A tyrosine on a short helix, close to a loop with two consecutive glycines, marks this site on a nitroreductase/quinone reductase family protein from Mycobacteriaceae. Nearby helices offer a mix of hydrophobic side chains and arginines.

The target sequence is: MESLTQRIGNAVTRRILRTPLLHRLVSGRLLIVTVRGRRTGAVYRIPVGYVEVDGRILVGTGGSWYRNLRGGGPVELLVRGRRVTAAAEVIDGIAEAAQLYGPVIAHNPVHGRYAGVRLLPDGSPDREDLEAAYARGVRLLRFTPTPRRNP

The starting binder, a 122-residue nanobody, is: QVQLVESGGGLVQAGGSLRLSCAASGSISDFLVVGWYRQAPGKQRELVAVIGSDGRTAYADSVEGRSTISSDNAKNTVYLQLSSLKPEDTAVYYCNAIRPARREGSGLEEYWGQGTQVTVSS

In silico complex, binder last:
């Protein structure tokens, strides 16, 4: 269902975007994903925690919105105030997710608590916690920025 | 639900200092940003200072150099230290906190305290 967020996120998100002091403070920890509903075409702008690793962007989410990204088409992100077009991957395999998820939780501990995934002393996620989170619908996403197509 | 309770307001002479406190009923480590706002009679509420979960801070021009925002995560409390107070700092000061919604896909949640009065006499 298209939500109240179709009009540039919820009211709190809009206030952050309109308030430079707030936006600068949170943009190192949140980005905005523009998601188009597969059936309806409705547009959602979703604030999510992120981390940048090796030129790519990692996001953990328990929100079902990630399913709209499985088509593989370009996804628009707002990252530190800049529009970025990226290819999206949903990381379905636990083994691959376990290798990538550590930095996501370290940079965004709120997501770790929400997903119920602890980090081991070496910075990797507890495997049983990650398996349980995935069973509940949590997924790791990887966004790879793509070159601009304009002249 | 989260409750925010401000304290530390009162009457102070110009040039004086106050420390305002914002105590949260839940863990402040769950918030992306906690901030102080103020509203003088007949004016719009304005941002004063904000602190992010990573400890970064930002201040409105009107209080830059005269204020310090800080947090004590063990006490679930955010402080605003105001110094060199002026009569124009007279206002109700409100605490605000923003966090990711706990329900999936619901965006961000925002909480406000009831406010604490600061009155600066000349």
């Amino acid at each position: 269902m298209e939500s109240l967020t179709q009009r540039i996120g919820n009211a709190v998100t809009r206030r952050i975007l309109r308030t430079p002091l707030l936006h600068r403070l949170v943009s190192g920890r949140l980005l905005i994903v523009t998601v188009r509903g597969r059936r309806t075409g409705a547009v959602y702008r979703i604030p999510v925690g992120y981390v940048e690793v090796d030129g790519r962007i990692l996001v953990g989410t328990g929100g079902s919105w990630y399913r709209n990204l499985r088509g593989g088409g370009p996804v628009e992100l707002l990252v530190r105030g800049r529009r970025v077009t990226a290819a999206a991957e949903v990381i379905d395999g636990i083994a691959e997710a376990a290798q990538l998820y550590g930095p996501v939780i370290a940079h965004n501990p709120v997501h770790g608590r929400y997903a119920g995934v602890r980090l081991l002393p070496d910075g990797s996620p507890d495997r049983e916690d990650l398996e349980a989170a995935y069973a509940r619908g949590v997924r790791l996403l990887r966004f790879t920025p793509t070159p601009r197509r304009n002249p | 639900q989260v409750q925010l309770v401000e304290s530390g307001g009162g009457l102070v002479q110009a040039g004086g200092s106050l420390r305002l406190s914002c105590a949260a009923s839940g863990s402040i480590s769950d918030f992306l940003v906690v901030g102080w706002y103020r509203q003088a009679p007949g004016k719009q509420r304005e941002l004063v200072a904000v602190i992010g979960s990573d400890g970064r801070t930002a201040y409105a021009d009107s209080v830059e150099g005269r204020s310090t925002i800080s947090s004590d995560n063990a006490k679930n409390t955010v402080y605003l230290q105001l110094s060199s107070l002026k009569p124009e700092d007279t206002a109700v000061y409100y605490c605000n906190a923003i966090r990711p919604a706990r329900r999936e896909g619901s965006g961000l949640e925002e909480y406000w305290g009831q406010g604490t009065q600061v009155t600066v006499s000349s």

All structures and binding outcomes here are computed, and none is measured. Numbering is sequential along each chain rather than following an antibody scheme. Each variant is built from and compared with the working design, the best so far. Edited residues are the binder's, and the partners they touch are the target's.

The first variant combines Ser29Phe in CDR1 with Arg102Tyr in CDR3. The serine grazes Val110 and Arg113, and the arginine rests against Tyr114. The variant scores below the starting design. Tyr102 meets His111 and Tyr114, but Phe29 finds no stable partner, and binder Pro100 and Glu104 lose their packing, which may outweigh the gain.

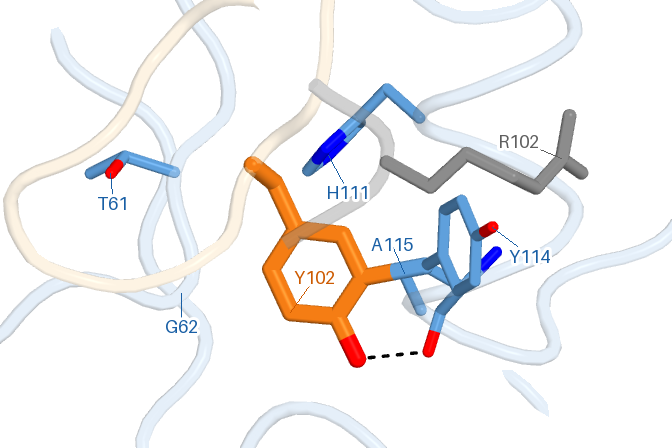
Arg102Tyr, with the old side chain gray, the new one orange and target residues, including His111 and Tyr114, blue. Here and below, any dashes link polar atoms that lie close in one sampled model; only those that persist from model to model count as bonds in the text.

Glu104Asp and Glu110Asp shorten two CDR3 acids. Glu104 lies against Gly62 and Tyr114, while Glu110 touches Val12 and forms a salt bridge with Arg15. This pair scores above the starting design and is carried forward. Asp110 keeps the same partners, while Asp104 adds hydrogen bonds to Thr61, His111 and the backbone of Gly62 and Gly63. The shorter acid probably fits the glycine loop better, though neither edit is tested alone.

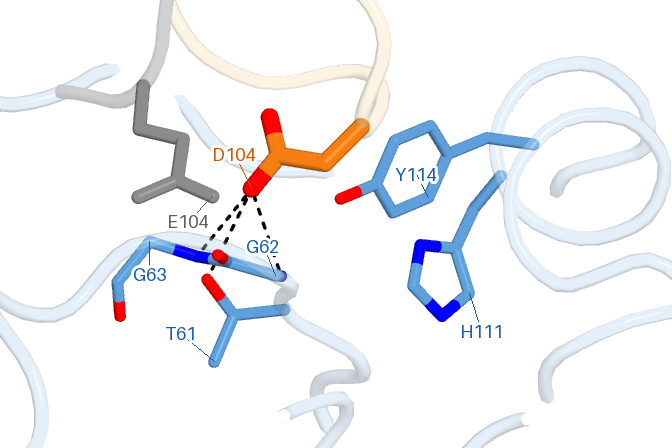
Glu104Asp beside target Thr61, Gly62, Gly63, His111 and Tyr114.

Leu32Thr changes a CDR1 residue touching Val26 and Leu30, and Pro100Lys a CDR3 residue touching Val110. The result scores far below the working design. Thr32 makes a backbone hydrogen bond to Arg29, and Lys100 only brushes Pro47. Polar side chains seem poor replacements on this hydrophobic surface.

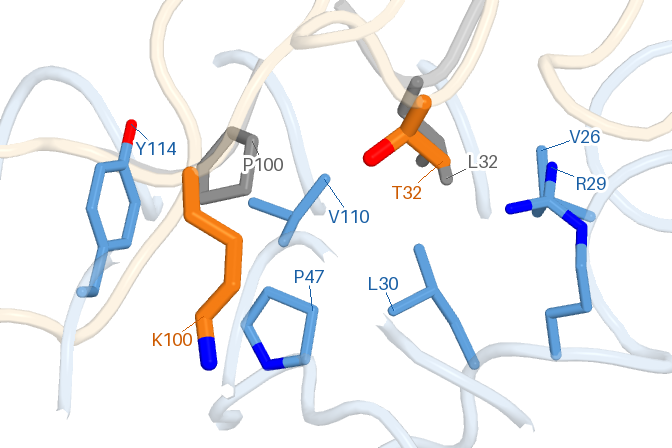
Leu32Thr and Pro100Lys near target Val26, Arg29, Leu30, Pro47 and Val110.

Asp30Ser in CDR1 and Asp110Glu in CDR3 alter the acids paired with Arg113 and Arg15, respectively. Together they score below the working design. Glu110 retains its salt bridge, whereas Ser30 has no lasting contact, so the missing charge pair with Arg113 is the likelier cause.

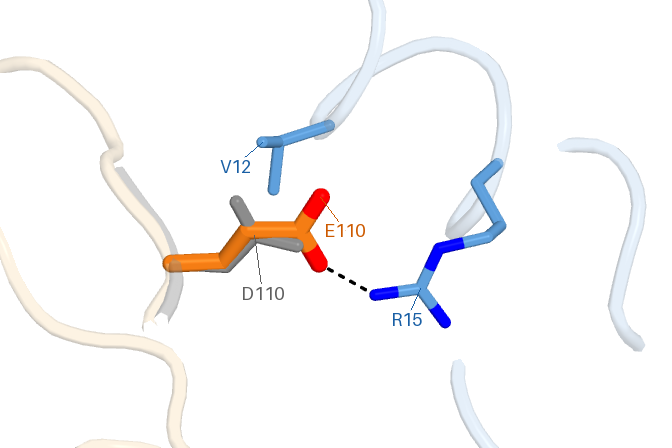
Asp110Glu with target Val12 and Arg15.

In CDR3, Asn96Tyr replaces a hydrogen-bond partner of Arg15, and Asp104Thr replaces the acid bonded to the glycine loop. The variant scores below the working design. Tyr96 still bonds to Arg15 and also leans on it, but Thr104 merely skims Gly62, Gly63 and Tyr114. Losing the loop's hydrogen bonds probably explains the drop.

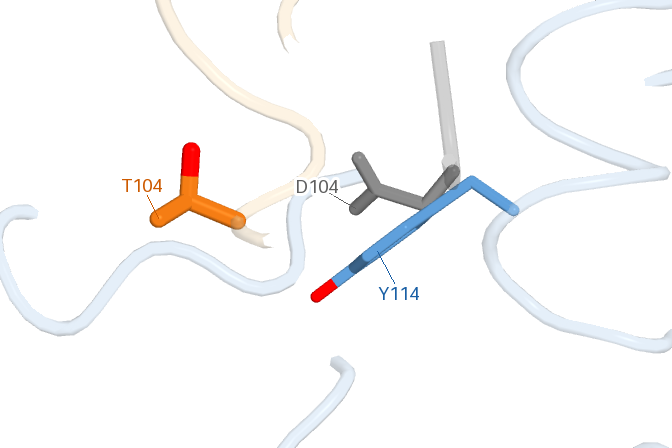
Asp104Thr beside target Tyr114.

Arg102Ser comes with Leu108Phe, both in CDR3. Arg102 now only grazes Ile46, while Leu108 nestles among Val12, Thr13, Leu30 and Pro47. This combination scores far below the working design. Ser102 touches Tyr114, but Phe108 gives up Thr13 and a backbone hydrogen bond to Asn10. Binder Ile98 also loses target Ile16, suggesting that the rigid ring disturbs neighbouring packing.

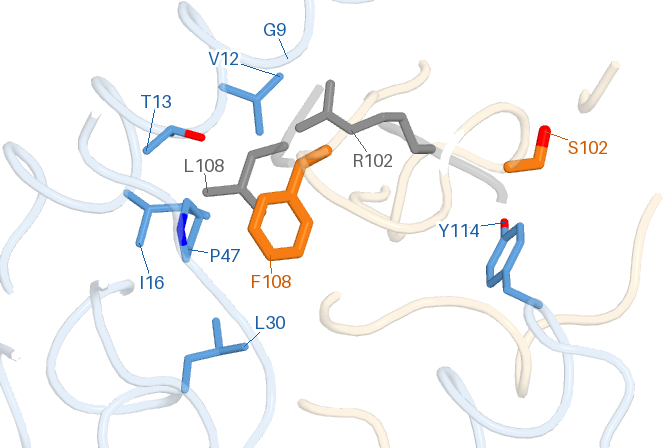
Leu108Phe and Arg102Ser with target Val12, Thr13, Leu30, Pro47 and Tyr114.

Asp54Tyr changes a CDR2 residue in faint contact with Arg29, and Asp104Glu lengthens the acid at the glycine loop. The pair scores below the working design. Tyr54 lies against Arg29 and bonds to the His107 backbone, but Glu104 keeps only its packing with Gly62. As the charge at 104 is unchanged, side-chain length appears to matter.

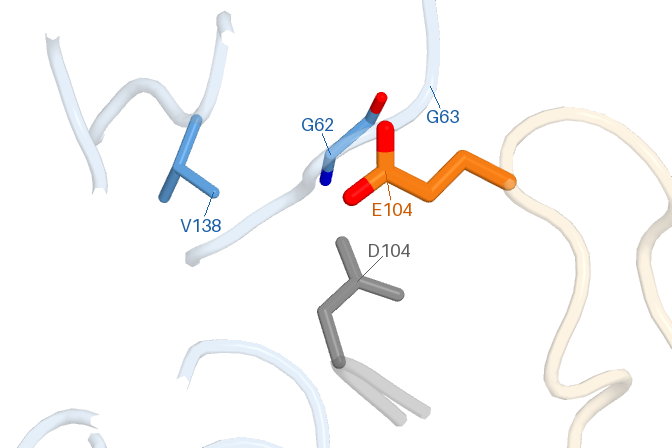
Asp104Glu near target Gly62, Gly63 and Val138.

Ser106Trp and Glu109Phe put aromatic rings into CDR3, where the serine brushes Ile46, Pro47 and Val48 and the glutamate brushes Val12. The variant scores below the working design. Both rings reach Thr5, with Trp106 also on Gln6 and Phe109 on Ile8. Binder Asp104, however, loses interactions with Gly63, His111 and Tyr114, so the new packing may pull CDR3 out of position.

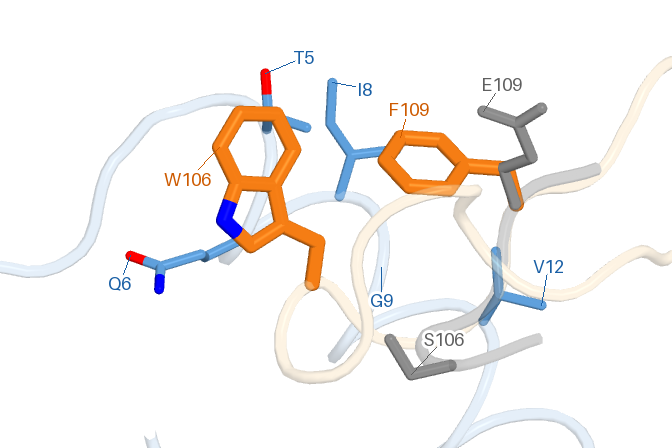
Ser106Trp and Glu109Phe with target Thr5, Gln6 and Ile8.

Ser106Ala edits the same lightly engaged serine, and Leu108Tyr the leucine between Val12, Thr13, Leu30 and Pro47. These edits score far below the working design. Ala106 touches Thr5, while Tyr108 gains Val48 but leaves Val12 and Thr13. As with phenylalanine, the ring probably suits this space less well than leucine does.

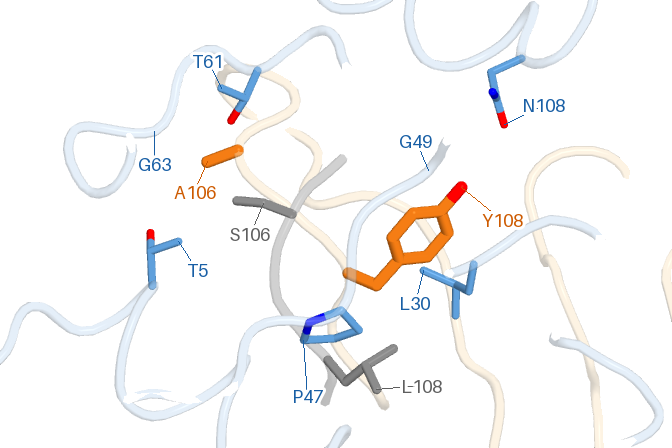
Leu108Tyr and Ser106Ala near target Thr5, Leu30 and Pro47.

Asp30Asn neutralises the partner of Arg113, and Ile98Thr shrinks a CDR3 side chain resting on Val12 and Ile16. The outcome is a score far below the working design. Asn30 offers a hydrogen bond in place of the salt bridge, and Thr98 hardly reaches the helix. Either loss could matter, and their shares cannot be separated.

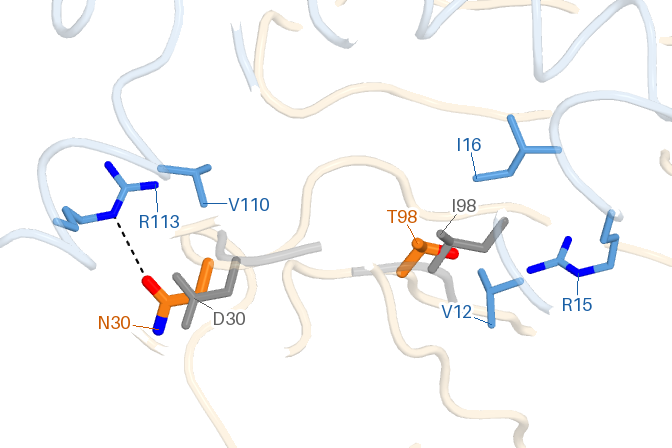
Ile98Thr and Asp30Asn with target Val12, Ile16 and Arg113.

Ala58Glu changes a CDR2 contact with Leu21, and Pro100Phe the CDR3 contact with Val110. The variant scores above the working design and takes its place. Glu58 lies along Leu21, Arg24 and Leu25 and forms a salt bridge with Arg24. Phe100 spans Leu30, Val48, Gly49 and Val110. Both plausibly help by reaching more surface with matching chemistry.

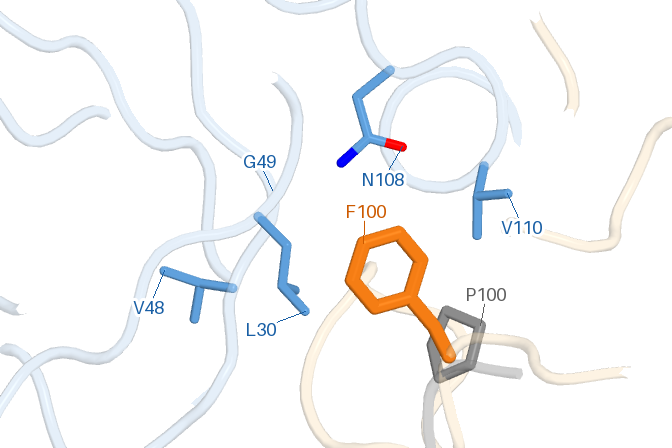
Pro100Phe among target Leu30, Val48, Gly49 and Val110.

Glu58Ser replaces the new partner of Arg24, while Leu108Tyr revisits the leucine beside Val12 and Thr13. Together they score far below the working design. Ser58 keeps Leu21 but offers Arg24 only a hydrogen bond. Tyr108 gains Ile16 and loses Thr13, and binder Asp104 loses bonds to Thr61 and Gly62. Both the missing charge and the bulky ring may contribute.

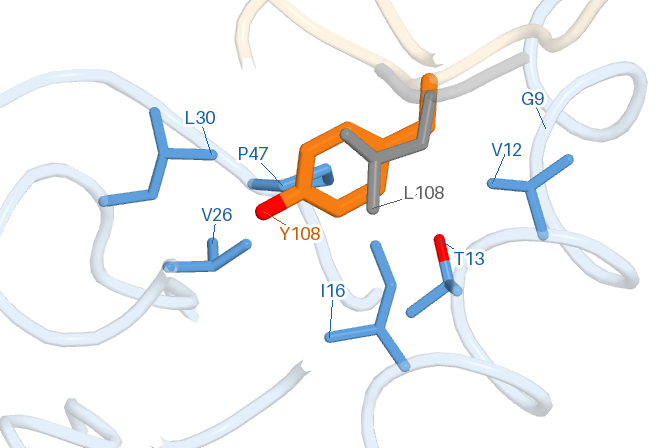
Leu108Tyr among target Val12, Thr13, Ile16, Leu30 and Pro47.

Asp30Tyr swaps out the acid facing Arg113, and Gly52Pro a CDR2 glycine that skims Leu25. This variant scores far below the working design. Tyr30 rests on Arg113 and Tyr114, and Pro52 on Leu25, but the salt bridge disappears. Binder Ser53 and Arg56 also lose hydrogen bonds to Arg29 and Arg24, perhaps because proline constrains the CDR2 backbone.

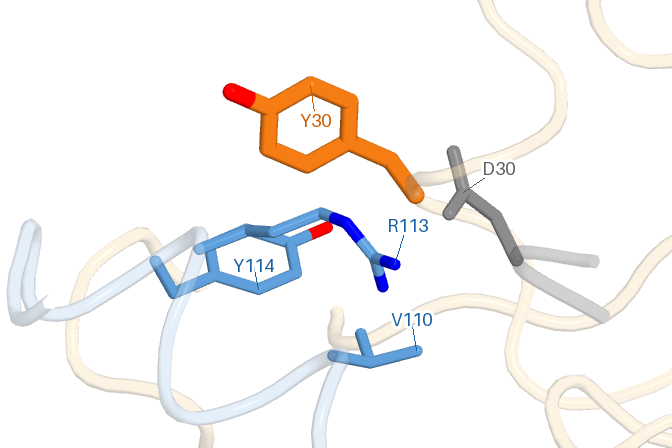
Asp30Tyr with target Val110, Arg113 and Tyr114.

Val33Leu enlarges a CDR1 residue touching Leu22 and Val26. Gly105Leu adds a side chain where the CDR3 backbone bonds to Gly49. The pair scores above the working design, and both edits are kept. Leu33 extends its reach to Ile16 and Leu25, while Leu105 trades the backbone bond for packing against Thr61, His111, Tyr114 and Ala115. Better filling of either space could explain the gain.

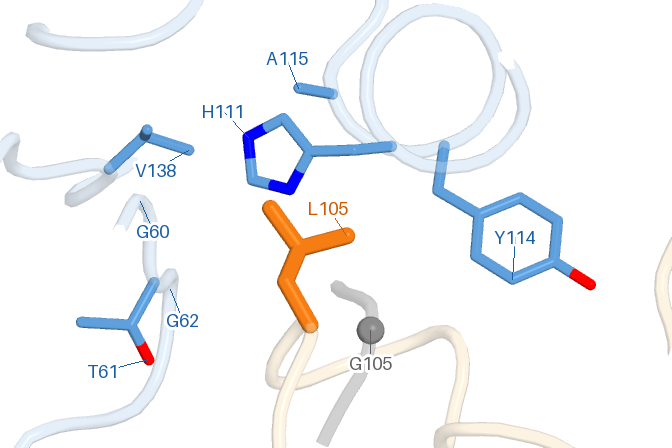
Gly105Leu among target Thr61, His111, Tyr114 and Ala115.

Asp30Met replaces an acid that now engages both Arg113 and Tyr114, and Thr57Leu changes a CDR2 residue grazing Leu25. The result scores below the working design. Met30 touches both partners without the salt bridge or hydrogen bond, and Leu57 remains peripheral. Packing alone seems unable to replace the polar interactions at position 30.

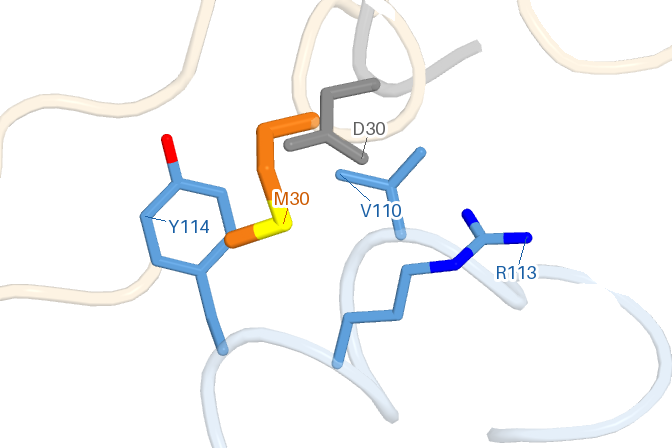
Asp30Met beside target Val110, Arg113 and Tyr114.

The best design overall carries Val33Leu, Ala58Glu, Pro100Phe, Glu104Asp, Gly105Leu and Glu110Asp. It scores far above the starting design, and its interface is predicted with confidence.

Its sequence is: QVQLVESGGGLVQAGGSLRLSCAASGSISDFLLVGWYRQAPGKQRELVAVIGSDGRTEYADSVEGRSTISSDNAKNTVYLQLSSLKPEDTAVYYCNAIRFARRDLSGLEDYWGQGTQVTVSS

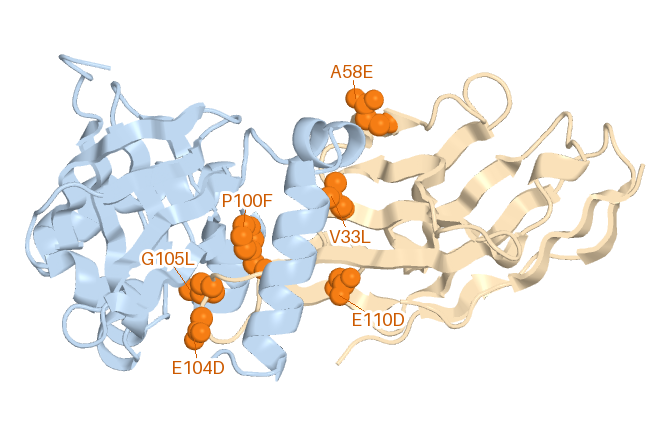
The final complex, with the target pale blue, the binder pale orange and side chains that differ from the start as orange spheres.

Against this target, the predictions favor acids facing the arginines: binder Asp30 at Arg113, Glu58 at Arg24, and an acid at 110, where either length reaches Arg15. They also favor well-fitted hydrophobic side chains, with binder Leu33, Ile98 and Leu108 against the helices, Phe100 over Leu30 and Val48, and Leu105 beside Tyr114. At the glycine loop, they prefer aspartate at binder position 104 to glutamate or threonine.

Because the edits come in pairs, each preference is an inference. Within that limit, the predictions argue against removing the charge at binder position 30 or 58, placing an aromatic ring at 108, putting polar residues at 32, 98 or 100, introducing proline at 52, or adding bulk at 106 and 109 at the expense of contacts at the glycine loop.